The target is a bacterial restriction alleviation protein of the Lar family: MKKIKCISPDETFFIYKTAFSGYVCPVCGEAGLKERPYDDDGSPSFEMCTCGFEFGFDDSPLASKEAVNGIKENWKRWRVKVIEEAATNRESLKQLEANLRNINIRLAFDLIPVEIEKDEQDGTGQRR

The starting binder is a nanobody, numbered sequentially along its chain: EVQLVESGGGLVQAGGSLRLSCVASGITLDNHLMAWYRQPPGNERDWVATIIRSSTNYADSVKGRFTVSRDNAKNTLYLQMNSLEPEDTATYYCWDYVDDIWGQGTLVTVSS

Co-folded model of the target and the binder:
């Protein structure tokens, strides 16, 4: 997966793409997006991922009453919903775990998503 | 502005019970992924329990003795600790995944 930097007026964030021009959902890690979810300046595609997140709507407090300021915070809020839904079914959870690896997130038995940077296996303070 | 404040720690005899509270301010905890961690004296911080909306998960060492719960009206996360053992002695922290913030910790000491 290739990591792409996006810089909006108030926030820097990253999205991912496959080697074959596919884009990965920054919320759930699904590799089936038809469009780039955000441009280099953070402008959204308005595509809805199969996880239900709509880029430009669910990340915008001007559009959605449930959204807060901050693109990454809205992704994390939605990801919690996705994890809880998947946790009811062993096979769904395994698929979500595999998808989250596409965006450098490990999901273990504690159900805590841990961001992996480079070769860090345990993430940001989830160590013993 | 955004804060988590733990309370309810103290000294308790083995076999006893305590309930820890984690009160949030500046954010609404509704539907957040929250966790309890503990740091025994001189040791690393260990995971204790996770709550995701209504789903819960526990470390093997506390299963059946500890219960995590949430009261959205009070914006408070709880950890009910029963059948406490000296090995449960630690500083207990609550953590919010979405905001990536920790409380200050509350000390639990379990005497034999």
């Amino acid at each position: 997966m290739k990591k792409i930097k996006c810089i909006s007026p108030d926030e820097t964030f990253f999205i991912y793409k496959t080697a074959f021009s596919g884009y990965v959902c920054p919320v759930c890690g699904e590799a089936g997006l038809k469009e780039r979810p955000y441009d280099d300046d953070g402008s959204p595609s308005f595509e809805m991922c199969t996880c239900g997140f709509e880029f430009g709507f669910d990340d915008s407090p001007l559009a959605s009453k449930e959204a807060v300021n901050g693109i990454k915070e809205n992704w994390k809020r939605w990801r919690v919903k996705v994890i809880e839904e998947a946790a009811t079914n062993r096979e769904s959870l395994k698929q979500l775990e595999a998808n989250l690896r596409n965006i450098n997130i490990r999901l273990a038995f504690d159900l805590i998503p841990v961001e992996i940077e480079k070769d860090e296996q345990d993430g940001t303070g989830q160590r013993r | 502005e955004v804060q988590l404040v733990e309370s309810g720690g103290g000294l308790v005899q083995a076999g006893g019970s305590l309930r820890l509270s984690c009160v949030a301010s500046g954010i609404t905890l509704d539907n957040h992924l929250m966790a309890w961690y503990r740091q025994p004296p001189g040791n690393e911080r260990d995971w204790v329990a996770t709550i995701i909306r209504s789903s819960t998960n526990y470390a093997d060492s506390v299963k059946g003795r500890f219960t995590v719960s949430r009261d959205n009206a009070k914006n408070t996360l709880y950890l009910q600790m029963n059948s406490l053992e000296p090995e449960d002695t630690a500083t207990y922290y609550c953590w919010d995944y979405v905001d990536d913030i920790w409380g200050q910790g509350t000390l639990v000491t379990v005497s034999s």

All the structures and binding outcomes here are computed predictions, and none has been measured.

In trial 1, R53G and D99E together are a predicted improvement for binding. In CDR2, the binder's R53 gives up a salt bridge to the target's E84, which glycine only grazes. In CDR3, position 99 stays negative beside the target's negative E73. Meanwhile the binder's I52 trades the target's L111 for I83. These contacts don't readily explain the gain, and neither mutation can claim it alone. Both enter the parent sequence, the best design so far, from which each trial starts and against which it is judged.

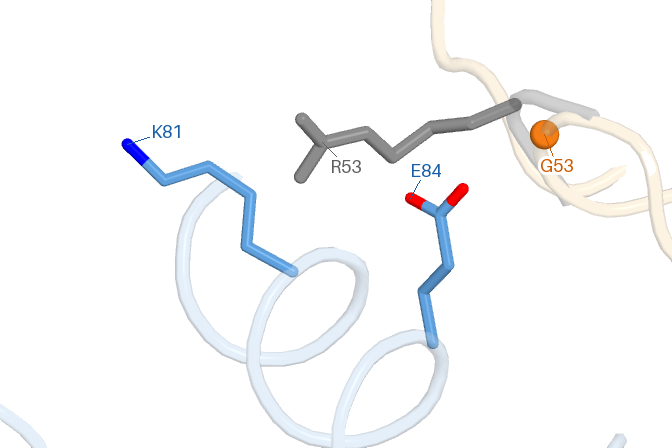
R53G beside the target's K81 and E84, with the old side chain gray, the new one orange and target residues blue. These views use one predicted model apiece and draw its polar contacts as dashes; only those that persist from model to model count as bonds in the text.

Trial 2 is Y97I, and predicted affinity falls sharply. This CDR3 tyrosine lies against the target's K76, V80 and P113, hydrogen bonds to R79, and uses its backbone to bond to K76. With isoleucine, the binder cannot be placed reliably. A short, branched side chain probably cannot replace a broad ring with a polar tip.

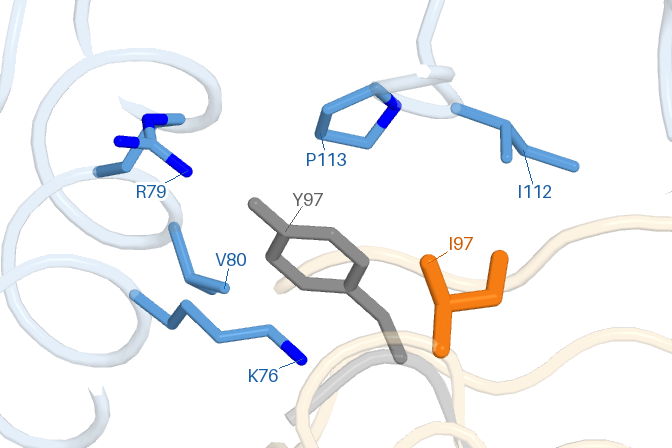
Y97I laid onto the parent's pose, among the target's K76, R79, V80 and P113.

In trial 3, the modelled grip of the A35S variant loosens greatly. The binder's A35, in CDR1, only brushes the target's I112, yet serine leaves no dependable binding mode. A hydroxyl may be unwelcome near that hydrophobic side chain, though so light a contact explains little.

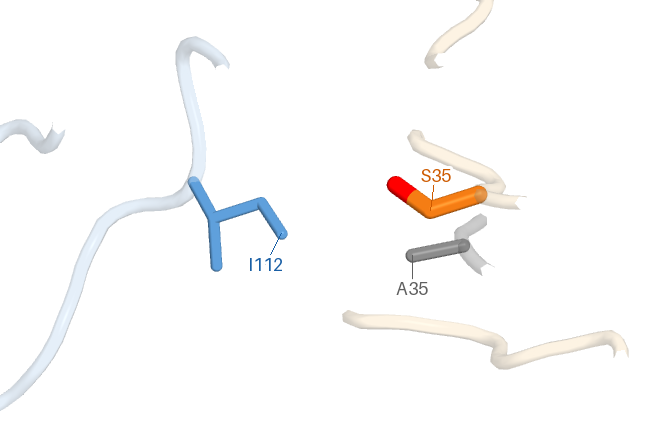
A35S next to the target's I112.

Trial 4 combines H32S, I52P, G53M and D100T, a major setback for predicted binding. The binder's I52 covers the target's V80, I83 and E84, whereas proline keeps only E84. The new M53 and T100 hydrogen bond to the target's E84 and K76, respectively, but the binder shifts, losing the bonds from its N57 to the F109 backbone and from its Y97 backbone to K76. The new bonds apparently fail to repay those losses.

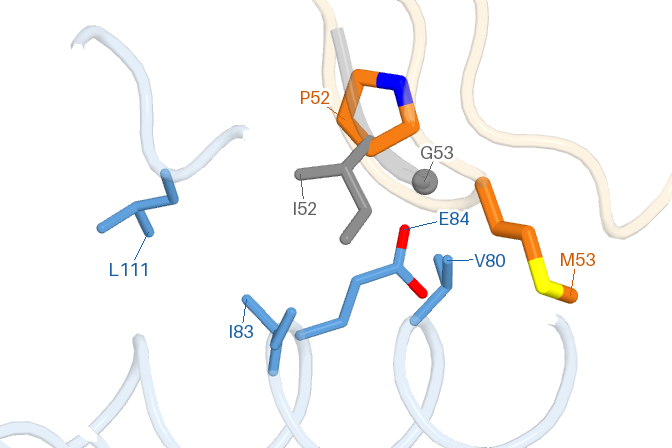
I52P and G53M with the target's V80, I83, E84 and L111.

After Y97Q, in trial 5, computed affinity is much reduced, and no convincing complex forms. Glutamine can hydrogen bond, but lacks the ring that tyrosine lays against the target's V80 and P113. Together with the isoleucine result, this suggests that neither polarity nor hydrophobicity alone is enough here.

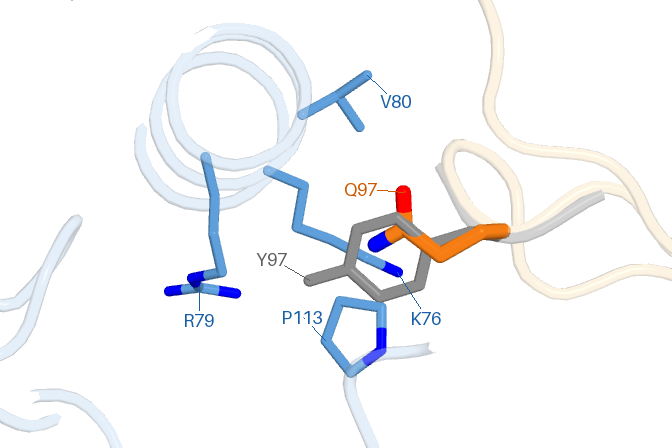
Y97Q laid onto the parent's pose, with the target's K76, R79, V80 and P113.

With G53D, in trial 6, the predicted grip becomes far looser, and the binder's placement is uncertain. The parent's glycine sits at the edge of the target's E84, so aspartate would bring like charges together. Repulsion is a plausible cause, as is the loss of glycine's backbone freedom.

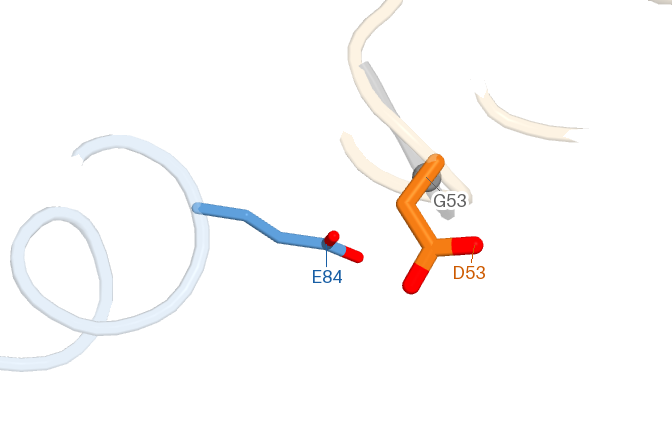
G53D laid onto the parent's pose, near the target's E84.

Introduced together in trial 7, L33E and Y97R are a large setback for modelled binding. The binder's L33, in CDR1, rests on the target's V80 and I112, and its Y97 also leans on V80. The variant finds no reliable orientation. Both mutations bring charge to a hydrophobic surface, and arginine would approach the target's positive R79, so either could be responsible.

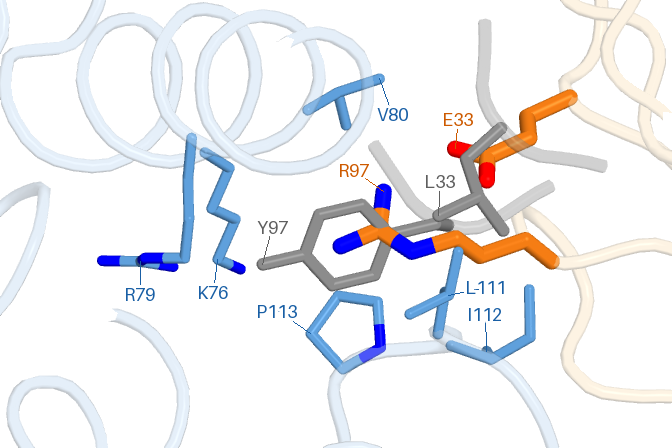
Y97R and L33E with the target's K76, R79, V80, L111, I112 and P113.

Trial 8 pairs L33F with G53A, and expected affinity is reduced. The binder docks differently: position 33 leaves the target's V80 and I112 for A87, L93 and L111, and forms a backbone hydrogen bond with F109. The binder's A53 makes no lasting contact. The phenyl ring may be too bulky for the original arrangement, although it is not tested alone.

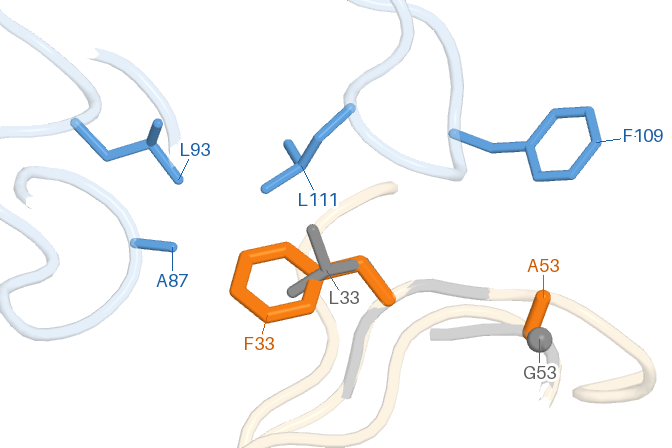
L33F and G53A, with the old binder laid onto the new pose, beside the target's A87, L93, F109 and L111.

In trial 9, with I52V, S54T, N57K and Y97F, the computed grip loosens drastically. No trustworthy complex emerges, so we can only reason from the parent. Phenylalanine lacks the hydroxyl that presumably bonds to the target's R79, and lysine replaces an asparagine that bonds to the target's F109 backbone. Positions 52 and 54 also change beside the target's E84, so the cause stays open.

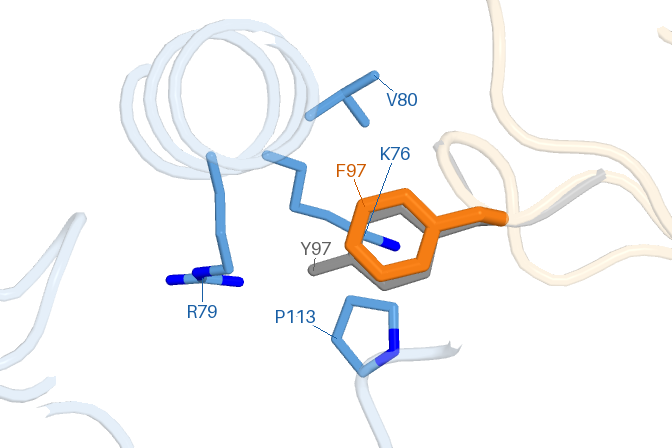
Y97F laid onto the parent's pose, among the target's K76, R79, V80 and P113.

Trial 10, I52K, is a severe setback for predicted binding. Isoleucine's packing against the target's V80, I83 and E84 gives way to a salt bridge with D110 and a hydrogen bond to its backbone. The binder's N57 also drops its bond to the target's F109 and rests against D110. Hydrophobic contact seems to be worth more at position 52 than a charge pair.

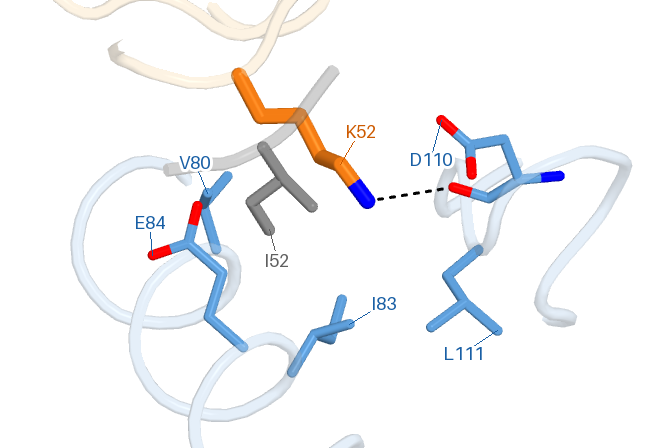
I52K with the target's V80, I83, E84, D110 and L111.

Trial 11 brings I52V, G53S, S54T and Y97F, after which modelled affinity is far lower and the binder has no settled position. The CDR2 mutations all lie by the target's E84, and position 97 again loses its hydroxyl near R79. The binder keeps N57 this time, so this kind of collapse does not require N57K.

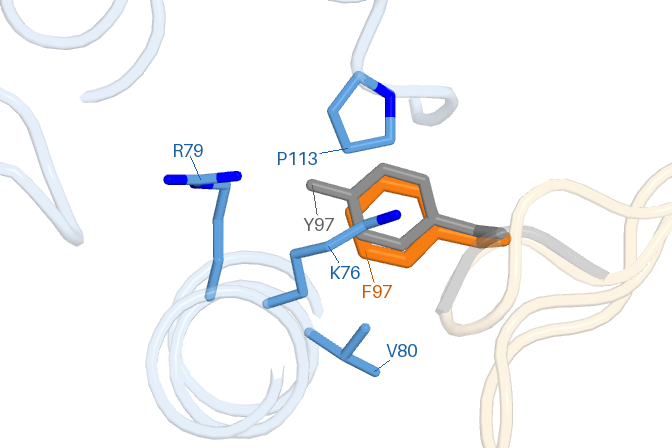
Y97F superimposed on the parent's pose, with the target's K76, R79, V80 and P113.

In trial 12, with I52V alone, the predicted grip tightens greatly. Valine, one carbon smaller, keeps the target's E84, lets go of V80 and I83, and meets L111, while the binder's L33 picks up I83. The smaller hydrophobic side chain may let the surfaces settle together better. This also points to the accompanying mutations as the trouble in trials 9 and 11, which share S54T and Y97F. I52V joins the parent sequence.

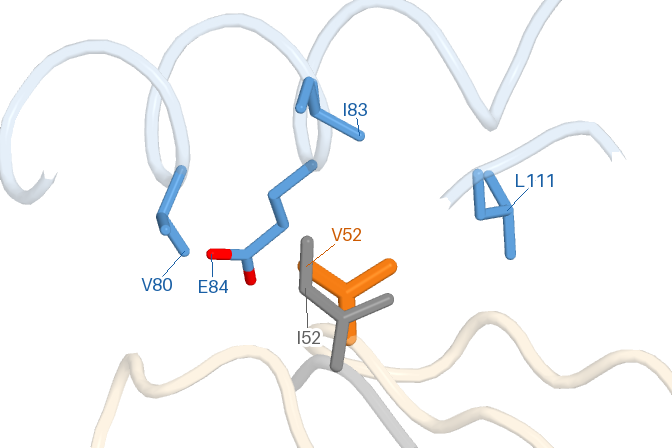
I52V among the target's V80, I83, E84 and L111.

In trial 13, L33V and V98L deal a heavy blow to computed binding. Shortened to valine, position 33 loses the target's V80 and I83 and only skims L111. In CDR3, L98 keeps the target's R77 and gains V80, but loses E73 and the backbone hydrogen bond to K76. The binder shifts, bonding its S55 to the target's A87 backbone and moving its E99 away from E73, which apparently cannot make up for the lost fit.

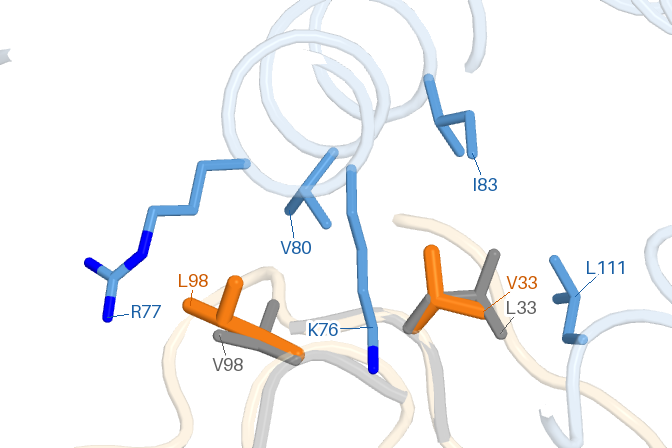
V98L and L33V, with the old binder laid onto the new pose, beside the target's K76, R77, V80, I83 and L111.

Trial 14 is V98D, and predicted affinity drops steeply, leaving no credible docking. The parent's valine nestles against the target's E73 and R77. Aspartate might in principle pair with R77, but it also faces the negative E73 and removes a nonpolar surface, and those costs probably dominate.

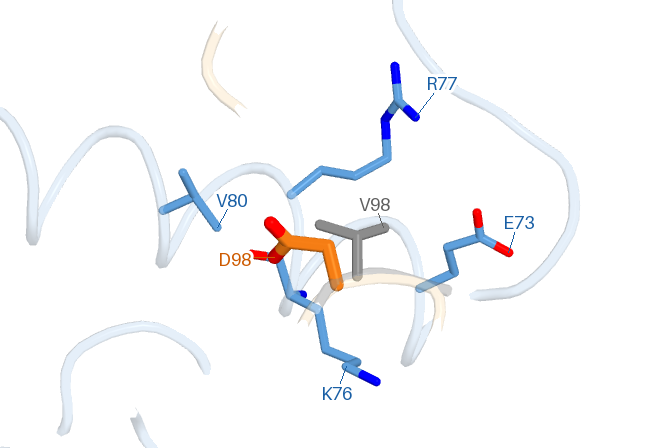
V98D laid onto the parent's pose, with the target's E73, K76, R77 and V80.

With T50A and G53S, in trial 15, the modelled grip loosens. In CDR2, alanine touches the target's L111 and I112, as threonine does. Serine adds packing and a hydrogen bond with the target's E84, and the binder's E99 gains a salt bridge to R77. The contacts look richer and do not explain the loss.

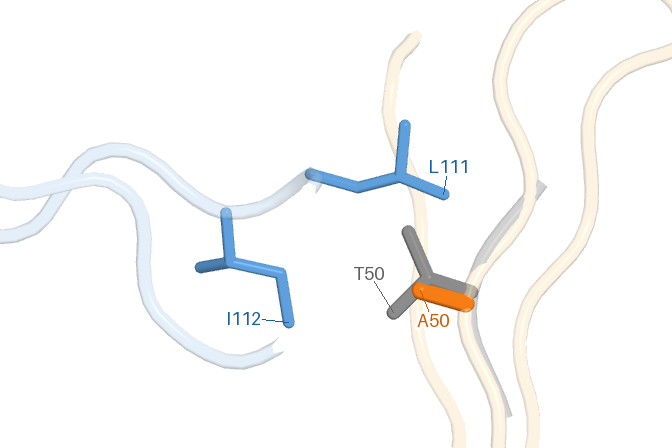
T50A beside the target's L111 and I112.

Trial 16 introduces S55Q and D100P, a large setback for expected binding. In the parent, S55 in CDR2 and D100 in CDR3 make only glancing contact with the target's A87 and K76, respectively, yet the variant has no well-defined placement. Proline might distort the loop carrying the binder's Y97 and V98, but the contacts cannot settle that.

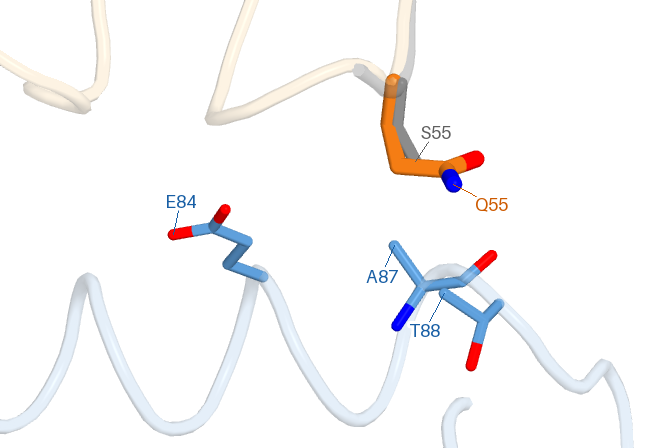
S55Q laid onto the parent's pose, near the target's E84, A87 and T88.

After L33F and Y97R, in trial 17, computed affinity is greatly reduced, with no reliable complex. Leucine's fit against the target's V80 and I83 and tyrosine's against K76, V80 and P113 are both at stake. Extra bulk at position 33 and positive charge near the target's R79 are likely liabilities.

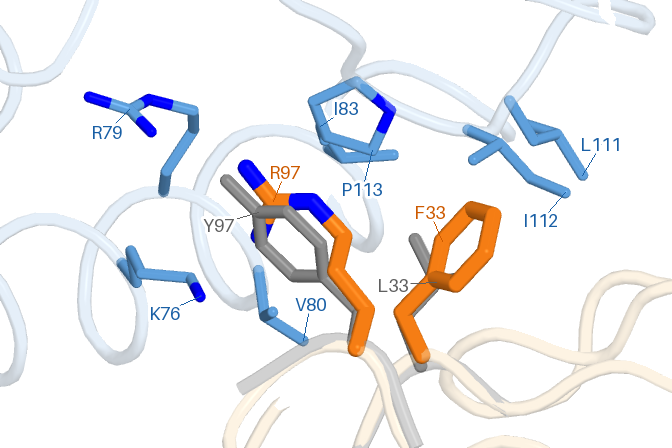
Y97R and L33F laid onto the parent's pose, with target residues including K76, R79, V80, I83 and P113.

Trial 18 makes V52S, G53P, Y97A and D100Q, and the predicted grip slackens severely. The binder's position becomes unclear. Alanine removes the tyrosine ring, serine puts a polar group by the target's L111, proline constrains CDR2, and glutamine alters a faint contact with the target's K76. The lost ring is a natural suspect, though any of them may contribute.

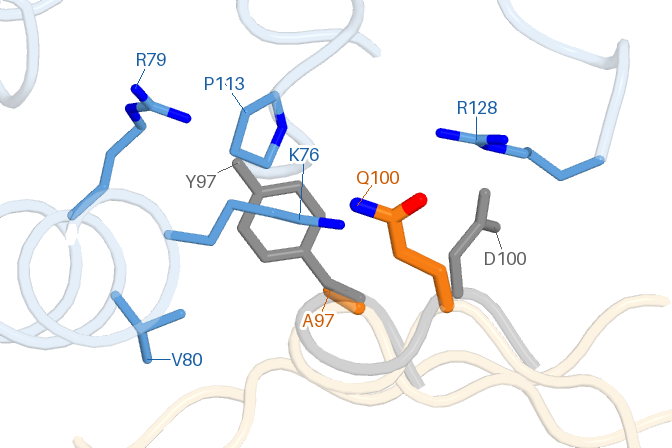
Y97A and D100Q laid onto the parent's pose, with the target's K76, R79, V80, P113 and R128.

In trial 19, L29I, S55I, N57I and D100S are an improvement for predicted binding. The binder's I55 lies against the target's E84 and A87, where serine hardly reaches A87. Its I57 exchanges the hydrogen bond to the target's F109 backbone for packing against D110 and L111. Its S100 hydrogen bonds to the target's K76, and its S54 gains a backbone bond to E84. Position 29, in CDR1, makes no consistent contact before or after. Broader hydrophobic coverage by CDR2 may drive the gain, but no mutation is isolated, and all four are kept.

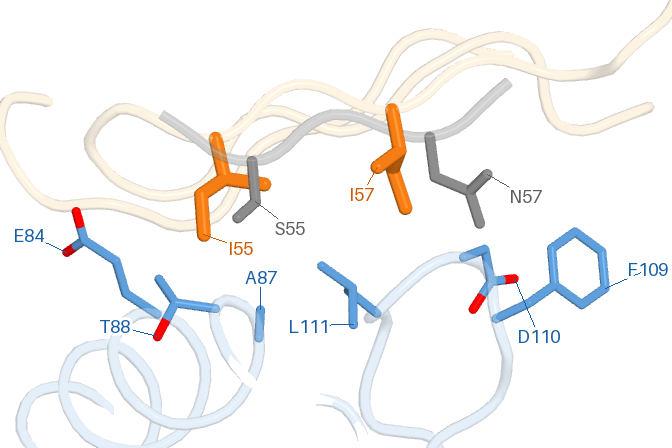
N57I and S55I with the target's E84, A87, T88, F109, D110 and L111.

That gives us the best design overall, carrying L29I, I52V, R53G, S55I, N57I, D99E and D100S. Its interface is modelled with confidence, and it is predicted to bind far better than the starting nanobody.

Its sequence is: EVQLVESGGGLVQAGGSLRLSCVASGITIDNHLMAWYRQPPGNERDWVATIVGSITIYADSVKGRFTVSRDNAKNTLYLQMNSLEPEDTATYYCWDYVESIWGQGTLVTVSS

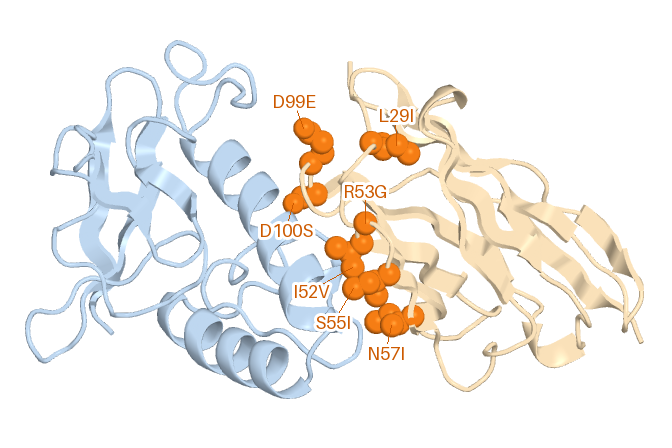
The whole final complex, with the target pale blue, the binder pale orange and the side chains that differ from the start as orange spheres.

So what does this target want from a binder? The predictions favor closely fitted, largely hydrophobic coverage of its helical face from E73 to A87 and its loop from F109 to P113. On the binder, they favor tyrosine at 97, spanning both regions and hydrogen bonding to the target's R79, since every variant that replaces it fares far worse. Beside it, they favor valine at 98 against the target's E73 and R77, and leucine at 33 against V80, I83 and P113. The binder's framework residues Y37 and W47, along with W95 in CDR3, lay aromatic rings on the target's loop, though none is varied here, and its T50 bonds to the backbone of D110.

In CDR2, the clearest predicted preference is for a small hydrophobic side chain, valine, at 52. Glycine at 53 and isoleucines at 55 and 57 are favored too, as is serine at 100 in CDR3, but only on the evidence of combined mutations.

The predictions argue against lysine at 52, aspartate at 53 or 98 near the target's glutamates, and serine at 35, and more tentatively against resizing position 33 or putting proline into the binding loops. Above all, they favor getting the size and shape of the packing right over giving it up for an extra salt bridge or hydrogen bond.